# Designing an antibody against a small secreted fungal protein

The target is a small secreted protein from fungi of the order Hypocreales, or possibly one domain of it.

Target sequence: MQFSKILFALAATASAAPLAAREPDWIIQGLSRTCDAQDTSCTWNFSINDQQSEPTGCVYEVHAAGGQPASRSNGGPVTCGPYTVTSGWSGQFGEGAGFTTFAVHDYARNEIGYPAFTDSEVAAGNVPDKAFHVEKTN

The site is a patch of beta strands and neighbouring loops, and the binder is an antibody Fv.

Starting design: VH: QITLKESGPTLVKPTQTLTLTCTFSGFSLDTGGTAVSWIRQPPGKALEWLASIGFKDRKGNNPSLKSRLTVTKDTSKNQVVLTMTNMDPVDTATYYCARSQNFGNINTGFDVWGQGTLVTVSS VL: DIQMTQSPSSLSTSVGDRVTITCRASQGVSNDLAWYQQKPGKAPKLLIYAASTLQSGVASRFSGSGSGTDFTFTISSLQPEDVATYFCQQRLRSPFTFGQGTKLEIK

This is the structural model for those sequences.
């Protein structure tokens, strides 16, 4: 939300202007996925950085299901420190345009975000750190 | 509040190109997992998905209409544009735009719809 | 393409009755199945997604179940405002196909 950050910064010292109620971005760091040769199991590996504490490591397996290989199957829920994580693959844009979305939920803070990565990004490796928007659930 | 609204011509002649604009507010298409789709419904008939567009210009068209459809977006204006060539009377329908989201292992379906616009194709 | 077949095509029943509508996919769609309500002259309204998850703001009398190829939509106690046409939709694979609809009326 580019124009939202401008409002937040300009209002910080004025006392009468509303401070932005927006949550800081979280960052997915070091994302990788490793699948076995038969694509019956894939392992996701990444860290979640809320920019307020040490990054939280997250590692979990996704298994082939519903006639889909593991690389195209849903994952989680898994607990990674304070976060509950799920993932899901989508082919809604056709063959070759697949992508995975994550739901990263901190129930104690009532905060959630939904980072997404294309199959191309994951396959290329060395996935750049990705900031994503966080919103309140309450 | 999340809203979508369709705009464009309500009457086109056979062979003409239809251009419809979906103007939305309350969400962004540069958020991963969010998509805007076009769906049509001929009078008294089933709904038909036409096209979707999402983050990083990911887009898909219904294969039965692929050569006729173009979907584009302008995220600075919160708009999605459908272009459909070579219109025919059988294309007479109400055209909707709708939002969908993928949240981890959840696919929301079309959770918010525009009001729709009837497009009549007649000589 | 994955064909979605609804049953019945129309249904007439009484206020307070339990209503059941089924949807069958020609191929497995996991739980990527949504149910919509459409009243005359209005856009569809999402009721249920992911086969069984109730959309926010939707009355608890609506429910969905099933996975794979066979799905069921239920209204536990029909209310007058539930008169509408109901559609299922698979969302696993493009093109995202809809059922032909079930028209629900009150006797």
């Amino acid at each position: 939300m580019q124009f939202s950050k401008i409002l937040f910064a300009l209002a910080a010292t004025a006392s009468a202007a509303p401070l932005a109620a927006r949550e800081p971005d979280w960052i997915i760091q070091g994302l990788s996925r490793t699948c076995d040769a038969q694509d019956t199991s894939c392992t996701w590996n990444f860290s979640i950085n809320d920019q307020q504490s040490e990054p939280t490591g997250c590692v979990y397996e996704v298994h082939a299901a519903g006639g889909q290989p593991a690389s195209r199957s849903n994952g989680g829920p898994v607990t990674c420190g304070p976060y509950t994580v799920t993932s899901g693959w989508s082919g809604q844009f056709g063959e070759g345009a697949g992508f995975t979305t994550f739901a990263v939920h901190d129930y104690a803070r009532n905060e959630i975000g939904y980072p997404a990565f294309t199959d191309s990004e994951v396959a290329a490796g060395n996935v750049p750190d990705k900031a994503f928007h966080v919103e309140k659930t309450n | 509040q999340i809203t979508l609204k369709e705009s464009g011509p309500t009457l086109v002649k056979p062979t003409q190109t239809l251009t419809l604009t979906c103007t939305f507010s309350g969400f962004s298409l540069d958020t991963g997992g969010t998509a805007v789709s076009w769906i049509r419904q001929p009078p008294g008939k089933a709904l038909e998905w036409l096209a979707s567009i999402g983050f990083k210009d990911r887009k898909g068209n219904n294969p039965s209409l692929k050569s006729r459809l173009t979907v584009t977006k302008d995220t600075s204006k919160n708009q999605v544009v459908l272009t459909m060539t070579n219109m025919d009377p059988v294309d007479t329908a109400t055209y909707y735009c709708a939002r969908s989201q993928n949240f981890g292992n959840i696919n929301t379906g079309f959770d918010v719809w525009g009001q729709g616009t009837l497009v009549t194709v007649s000589s | 393409d994955i064909q979605m077949t609804q049953s019945p095509s129309s249904l007439s029943t009484s206020v307070g009755d339990r209503v059941t509508i089924t949807c069958r996919a020609s191929q497995g769609v996991s739980n990527d199945l949504a149910w919509y309500q459409q009243k005359p002259g209005k856009a569809p309204k999402l009721l249920i997604y992911a086969a069984s998850t109730l959309q926010s703001g939707v009355a608890s009398r609506f429910s969905g179940s099933g996975s794979g190829t066979d799905f069921t939509f239920t209204i536990s106690s029909l209310q007058p405002e539930d008169v509408a046409t109901y559609f299922c939709q698979q969302r696993l694979r493009s093109p995202f196909t809809f059922g032909q609809g079930t028209k629900l009326e009150i006797k």

Every structure and binding outcome here comes from computation, and none has been measured in the laboratory. Numbering runs sequentially along each chain. Binder residues are marked heavy or light, and unmarked residues belong to the target.

At the start, CDR-H2 lies against F93, A97, F99, A116 and T118, with a salt bridge from heavy K56 to E121. CDR-H3 reaches the strand residues T86, G88 and T101 and the loop residues N74, Q92 and Y114. The light chain touches Q68 and Q92. Each mutant is made from the best design so far, the incumbent, and compared with it.

## The aromatic residues F93 and Y114

How does heavy S52V/N102Y/F103V change affinity for the target?

Prediction: It probably lowers it sharply, so the starting design stays. There, heavy S52 rests on F93, heavy N102 hydrogen-bonds to Q92 and touches T101, and heavy F103 meets Y114. The mutant cannot be placed reliably, and no single swap can be blamed.

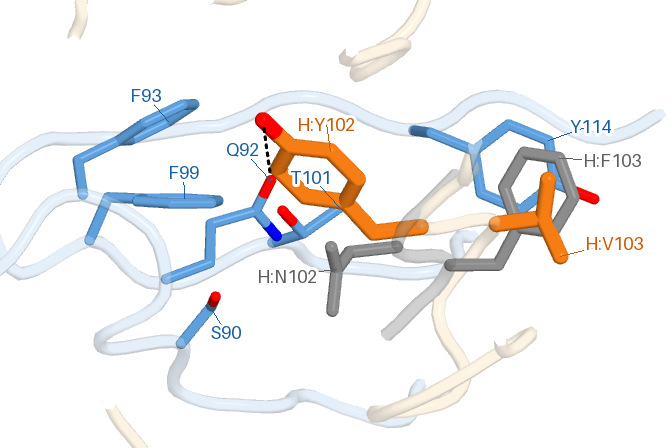
Heavy N102Y/F103V near Q92, T101 and Y114, with old side chains gray, new ones orange and target residues blue. These views use one predicted model apiece and draw its polar contacts as dashes; some don't hold up in repeat predictions, and the text doesn't count them.

If heavy F103L were made, would binding suffer?

Prediction: No, it should improve, and this mutant becomes the incumbent. Leucine keeps the contact with Y114, and heavy N102 gains one with F99. Two hydrogen bonds go, from the heavy G104 backbone to T101 and from light R93 to Q68. A smaller hydrophobic side chain may fit more easily beside the tyrosine.

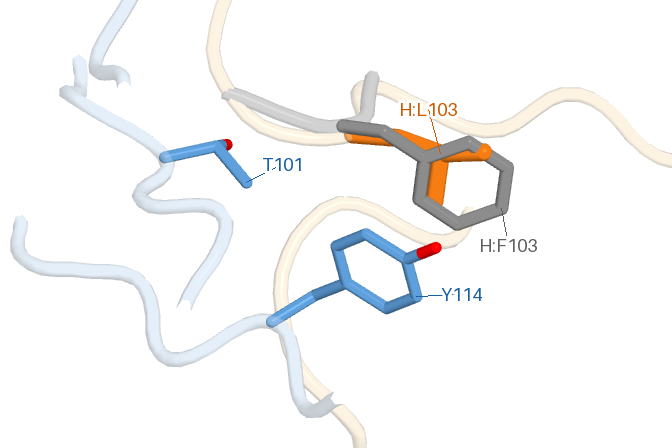
Heavy F103L beside T101 and Y114.

Would heavy G54S/R58S/S100R compromise the binder's hold?

Prediction: Yes, probably severely, and the incumbent stands. Heavy G54 and heavy S100 only graze F93 and Q92 respectively, while heavy R58 lies across F93, A97 and T118 and hydrogen-bonds to T118. No trustworthy pose emerges for the mutant. Removing one long side chain or crowding in another could be responsible.

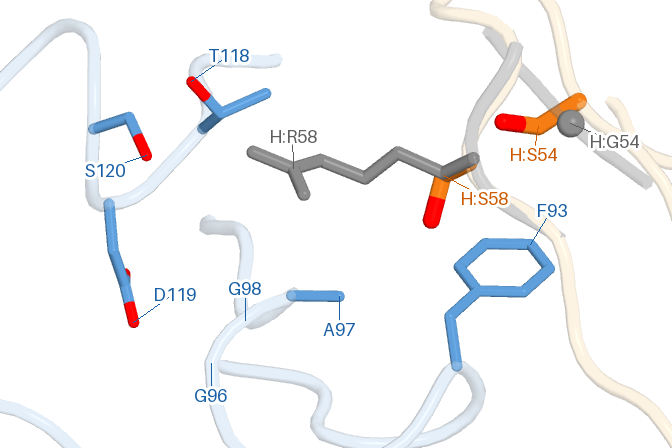
Heavy G54S/R58S laid onto the incumbent's pose, near F93, A97 and T118.

Does heavy I53V/G60A with light S94D leave binding better or worse?

Prediction: Worse, so the swaps are dropped. Both heavy positions lose their faint contact with F93. Light S94 brushes Q92, whereas the aspartate hydrogen-bonds to the backbone of G57. The antibody sits in a different pose, so this bond is no simple addition to the old interface.

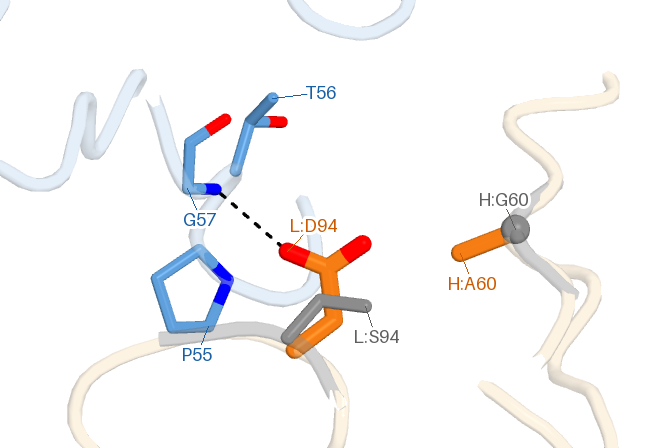
Light S94D and heavy G60A with P55, T56 and G57, the old binder laid onto the new pose.

What does heavy R58K do to affinity?

Prediction: It probably leaves it unchanged, and arginine stays. Lysine keeps F93 but gives up A97 and T118, including the hydrogen bond. Meanwhile CDR-H3 gains backbone hydrogen bonds to T101 and T86. Either these compensate, or the arginine's extra contacts are worth little.

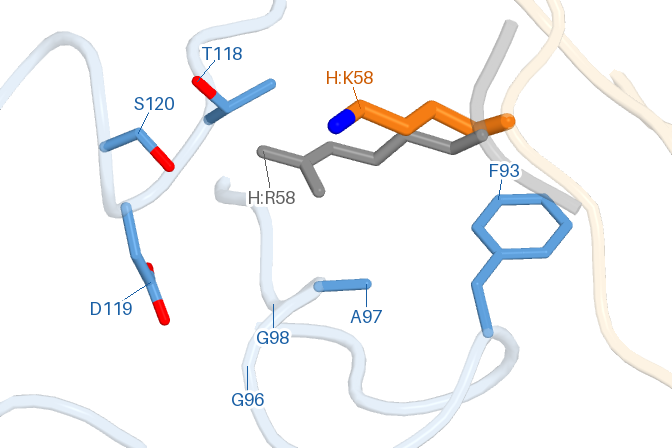
Heavy R58K beside F93, A97 and T118.

Would binding suffer with heavy S52T?

Prediction: No, it should hold steady, and the swap is not kept. Threonine sits against F93 as serine does, and the heavy N105 backbone gains hydrogen bonds to N74 and T86. There seems to be room for the added methyl group, but no reward for it.

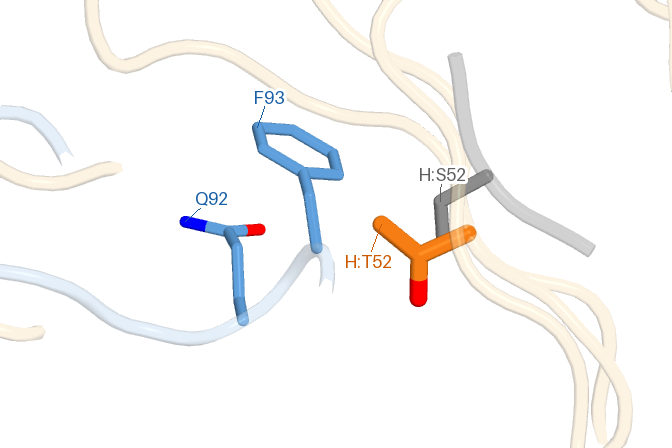
Heavy S52T beside Q92 and F93.

## The strands under CDR-H3 and the light-chain rim

Is heavy S52R/L103W/N105I likely to loosen the hold?

Prediction: Yes, greatly, so the incumbent remains. The original residues meet F93 (heavy S52), Y114 (heavy L103), and N74 and T86 (heavy N105). The mutant has no dependable placement. Arginine and tryptophan may be too bulky here, though the swaps are not tested separately.

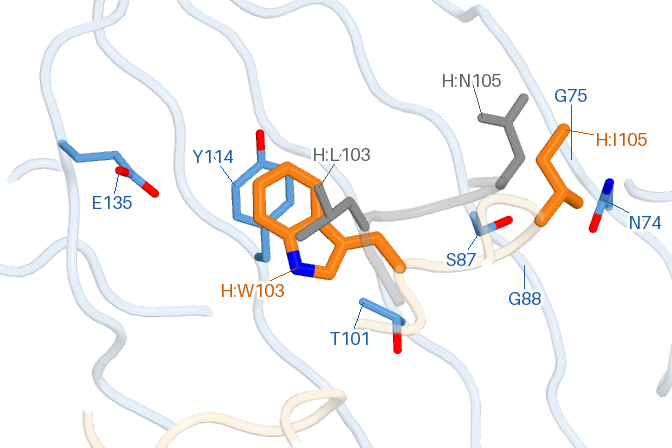
Heavy L103W/N105I laid onto the incumbent's pose, near N74, T101 and Y114.

Is binding better or worse after heavy G32A/N102H with light L92T?

Prediction: Better, and all three swaps carry forward. Where heavy N102 touches F99, histidine lies against S90, hydrogen-bonds to it, and bonds to T101 through its backbone. Heavy A32 only skims A116, much as glycine does, and light T92 reaches Q68 where leucine has no steady partner. Backbone hydrogen bonds form from heavy G104 to T101 and heavy N105 to T86, and light S30 meets G66, although heavy F55 loses its packing. Histidine's compact polar ring plausibly suits this serine- and threonine-rich surface, but the gain belongs to the trio.

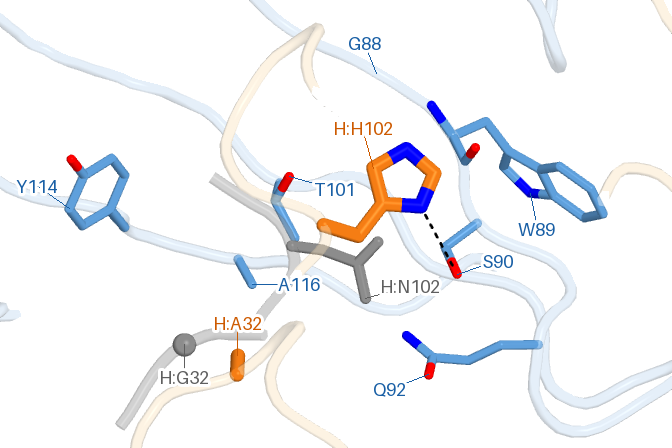
Heavy G32A/N102H with S90, T101, Y114 and A116.

How does heavy I53Y with light V29N/R93K affect affinity?

Prediction: Probably very little, and the incumbent is retained. Heavy position 53 still just brushes F93, and light position 29 loses a faint touch on G66. Light R93 sits near the like-charged R72, while lysine has no steady contact. Some heavy-chain packing is gained, but heavy H102 loses its bond to S90 and light S30 leaves G66. The swapped positions appear peripheral.

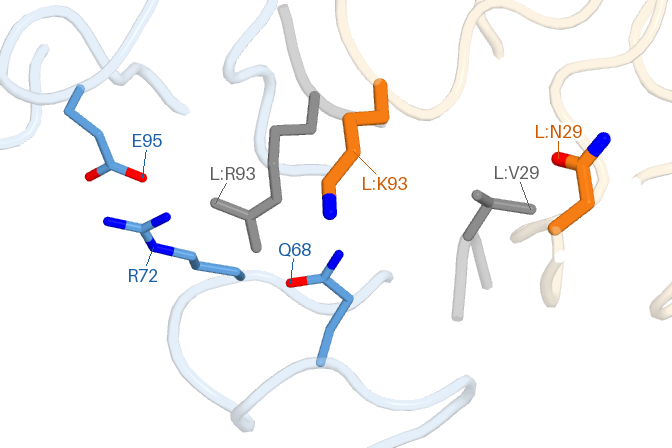
Light V29N/R93K with Q68, R72 and E95.

If heavy I53T/G60I/G104R were made, would binding suffer?

Prediction: Yes, badly, and nothing is kept. Heavy I53 and heavy G60 hardly reach F93, but heavy G104 hydrogen-bonds through its backbone to T101 and to the backbone of G88. Such a close approach probably leaves little room for arginine, though no reliable pose is available to confirm it.

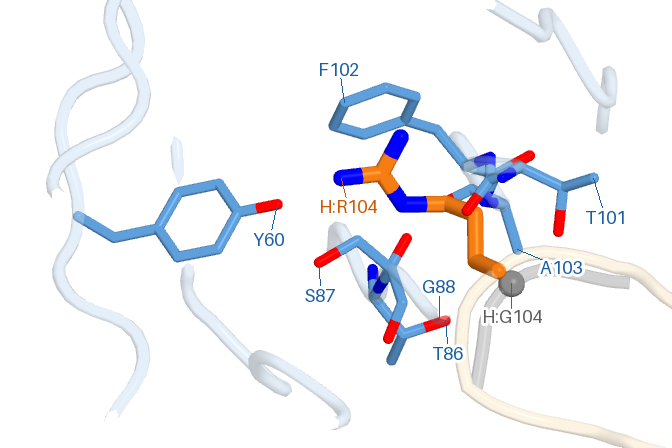
Heavy G104R laid onto the incumbent's pose, among G88, T101, F102 and A103.

Would heavy N105R weaken the grip on the target?

Prediction: Yes, it likely would, so the swap is dropped. Both side chains lie against N74 and T86, but the backbone hydrogen bond to T86 gives way to a bond with the backbone of G76. Arginine's length or charge may suit this spot poorly.

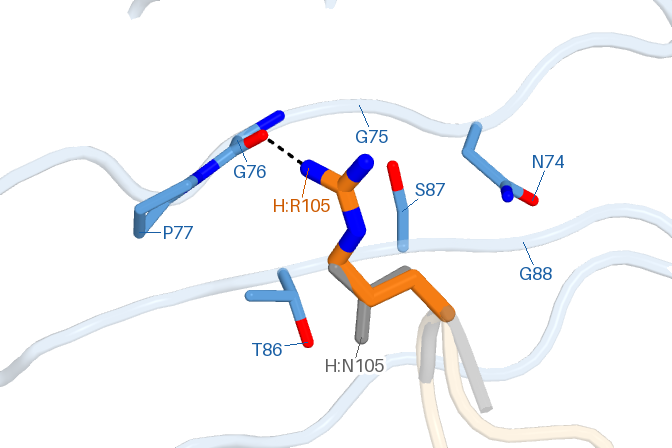
Heavy N105R beside N74, G76 and T86.

Does heavy H102Y with light V29L/N31S bind better or worse than the incumbent?

Prediction: Far worse, and histidine stays. Tyrosine spreads over G88, W89 and S90, keeping the backbone bond to T101 but trading the S90 hydrogen bond for one to the W89 backbone. The light positions lose glancing contacts with G66 and N74. The pose shifts, and heavy N105 loses its bond to T86. Both mutants carrying heavy Y102 fare very poorly, which suggests the ring is too large, although neither isolates it.

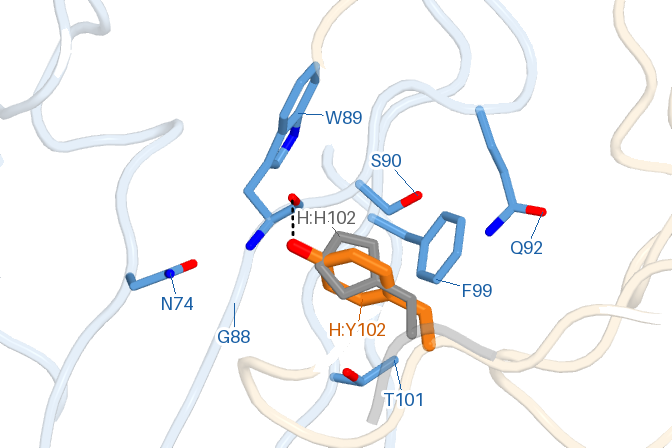
Heavy H102Y with G88, W89, S90 and T101.

## The Q92–F93 loop and the surfaces beside it

How does heavy A35Y/K59F/L103M change affinity?

Prediction: It probably falls steeply, leaving the incumbent in place. Each position keeps its partner: heavy 35 rests on F93, heavy 59 grazes it, and heavy 103 meets Y114. Yet the binder shifts, heavy S52 leaves F93, and heavy H102 loses its bonds to S90 and T101. Added aromatic bulk near F93 may push the interface out of register.

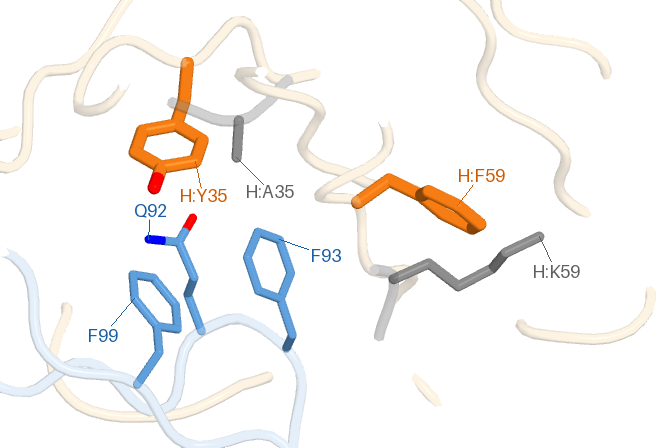
Heavy A35Y/K59F near Q92, F93 and F99.

Would binding suffer from heavy L103M alone?

Prediction: No, it should stay about level, and leucine is retained. Methionine, also flexible and hydrophobic, keeps the Y114 contact, while light S30 loses G66. This points to heavy A35Y, heavy K59F or the combination as the cause of the previous mutant's decline.

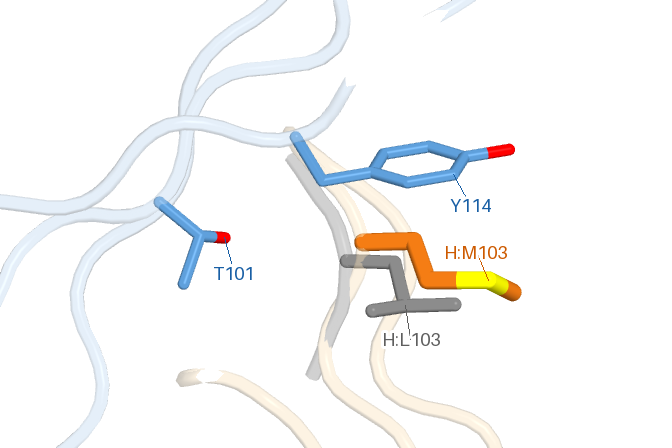
Heavy L103M beside T101 and Y114.

Would heavy R58L/G104T with light F96H compromise the hold?

Prediction: Yes, it probably would, and the incumbent stands. Heavy R58 by now rests only on F93, whereas leucine also covers A97, F99 and T118. Light H96 keeps the Q92 contact and adds a hydrogen bond to its backbone. However, heavy T104 presses on F102 and A103 in place of glycine's bonds to G88 and T101. The pose shifts, and heavy H102 and heavy N105 lose their hydrogen bonds too. This disruption seems to outweigh the gains, which include renewed heavy F55 packing and the heavy K56 salt bridge.

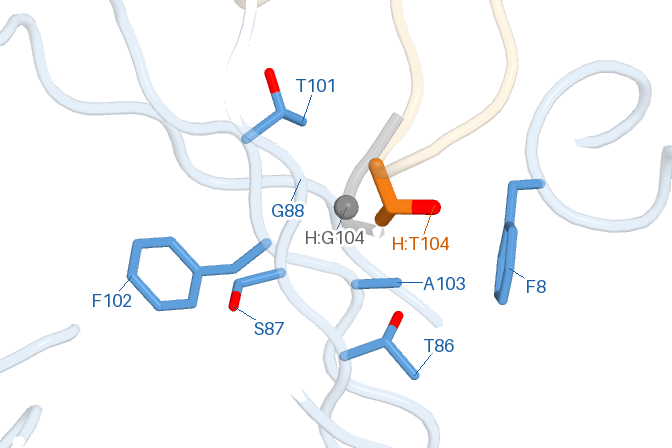
Heavy G104T among G88, T101, F102 and A103.

Does heavy R58L/N105L/N107F leave binding better or worse?

Prediction: Better, and this mutant becomes the incumbent. Heavy L58 again extends from F93 to A97, F99 and T118, a largely nonpolar patch suited to leucine. Heavy L105 stays against N74 and T86 without the backbone bond, and heavy F107 reaches Q92, where asparagine has no steady contact. Heavy F55 regains F99 and A116, and heavy A32 settles on A116, while the heavy H102 bond to S90 and the light S30 contact go. Broader packing with heavy G104 intact is a plausible explanation, but no swap can take sole credit.

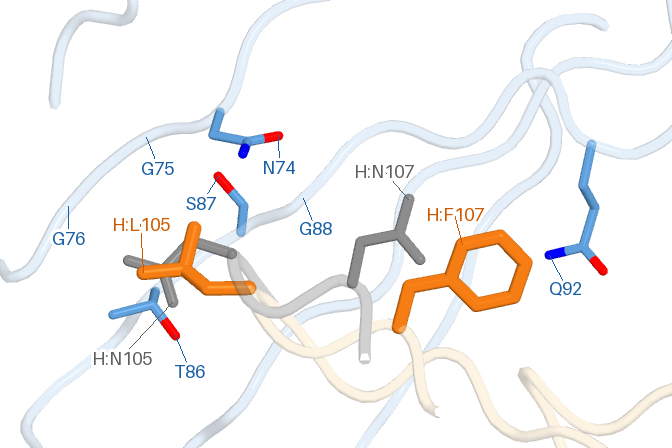
Heavy N105L/N107F with N74, T86 and Q92.

## The whole interface

The best design carries heavy G32A/R58L/N102H/F103L/N105L/N107F and light L92T. It is predicted to bind far better than the start, with a confidently modelled interface.

Final design: VH: QITLKESGPTLVKPTQTLTLTCTFSGFSLDTAGTAVSWIRQPPGKALEWLASIGFKDLKGNNPSLKSRLTVTKDTSKNQVVLTMTNMDPVDTATYYCARSQHLGLIFTGFDVWGQGTLVTVSS VL: DIQMTQSPSSLSTSVGDRVTITCRASQGVSNDLAWYQQKPGKAPKLLIYAASTLQSGVASRFSGSGSGTDFTFTISSLQPEDVATYFCQQRTRSPFTFGQGTKLEIK

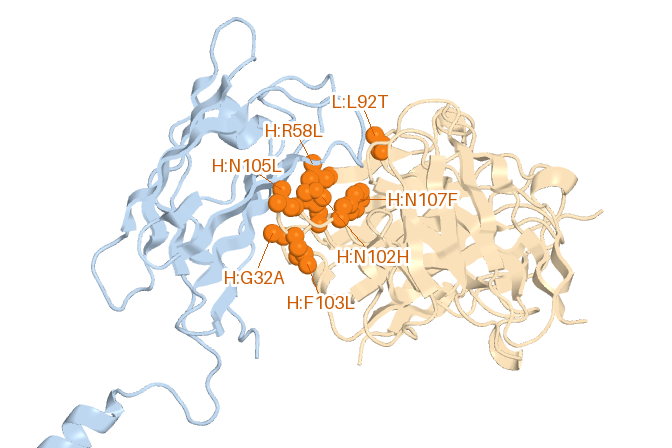
The final complex, with the target pale blue, the binder pale orange and side chains that differ from the start as orange spheres.

On the strands, the predictions favor a close-fitting CDR-H3. That means glycine at heavy 104 and histidine at heavy 102, both hydrogen-bonding to T101. Against Y114, heavy 103 does better with leucine than phenylalanine, and methionine serves about equally. Leucine at heavy 105 and phenylalanine at heavy 107 are favored as part of a set with heavy L58.

Around F93 and F99, the predictions favor nonpolar cover from heavy L58 and heavy F55, with small residues at heavy 35 and heavy 52. Heavy K56 pairs with E121, and light F96 joins heavy F107 against Q92.

They disfavor arginine at heavy 105 and, on the evidence of combined swaps, tyrosine at heavy 102, a side chain at heavy 104, and bulk at the small positions facing F93. An added contact appears to be worth little if the binder must shift and CDR-H3 loses its bonds to the strands.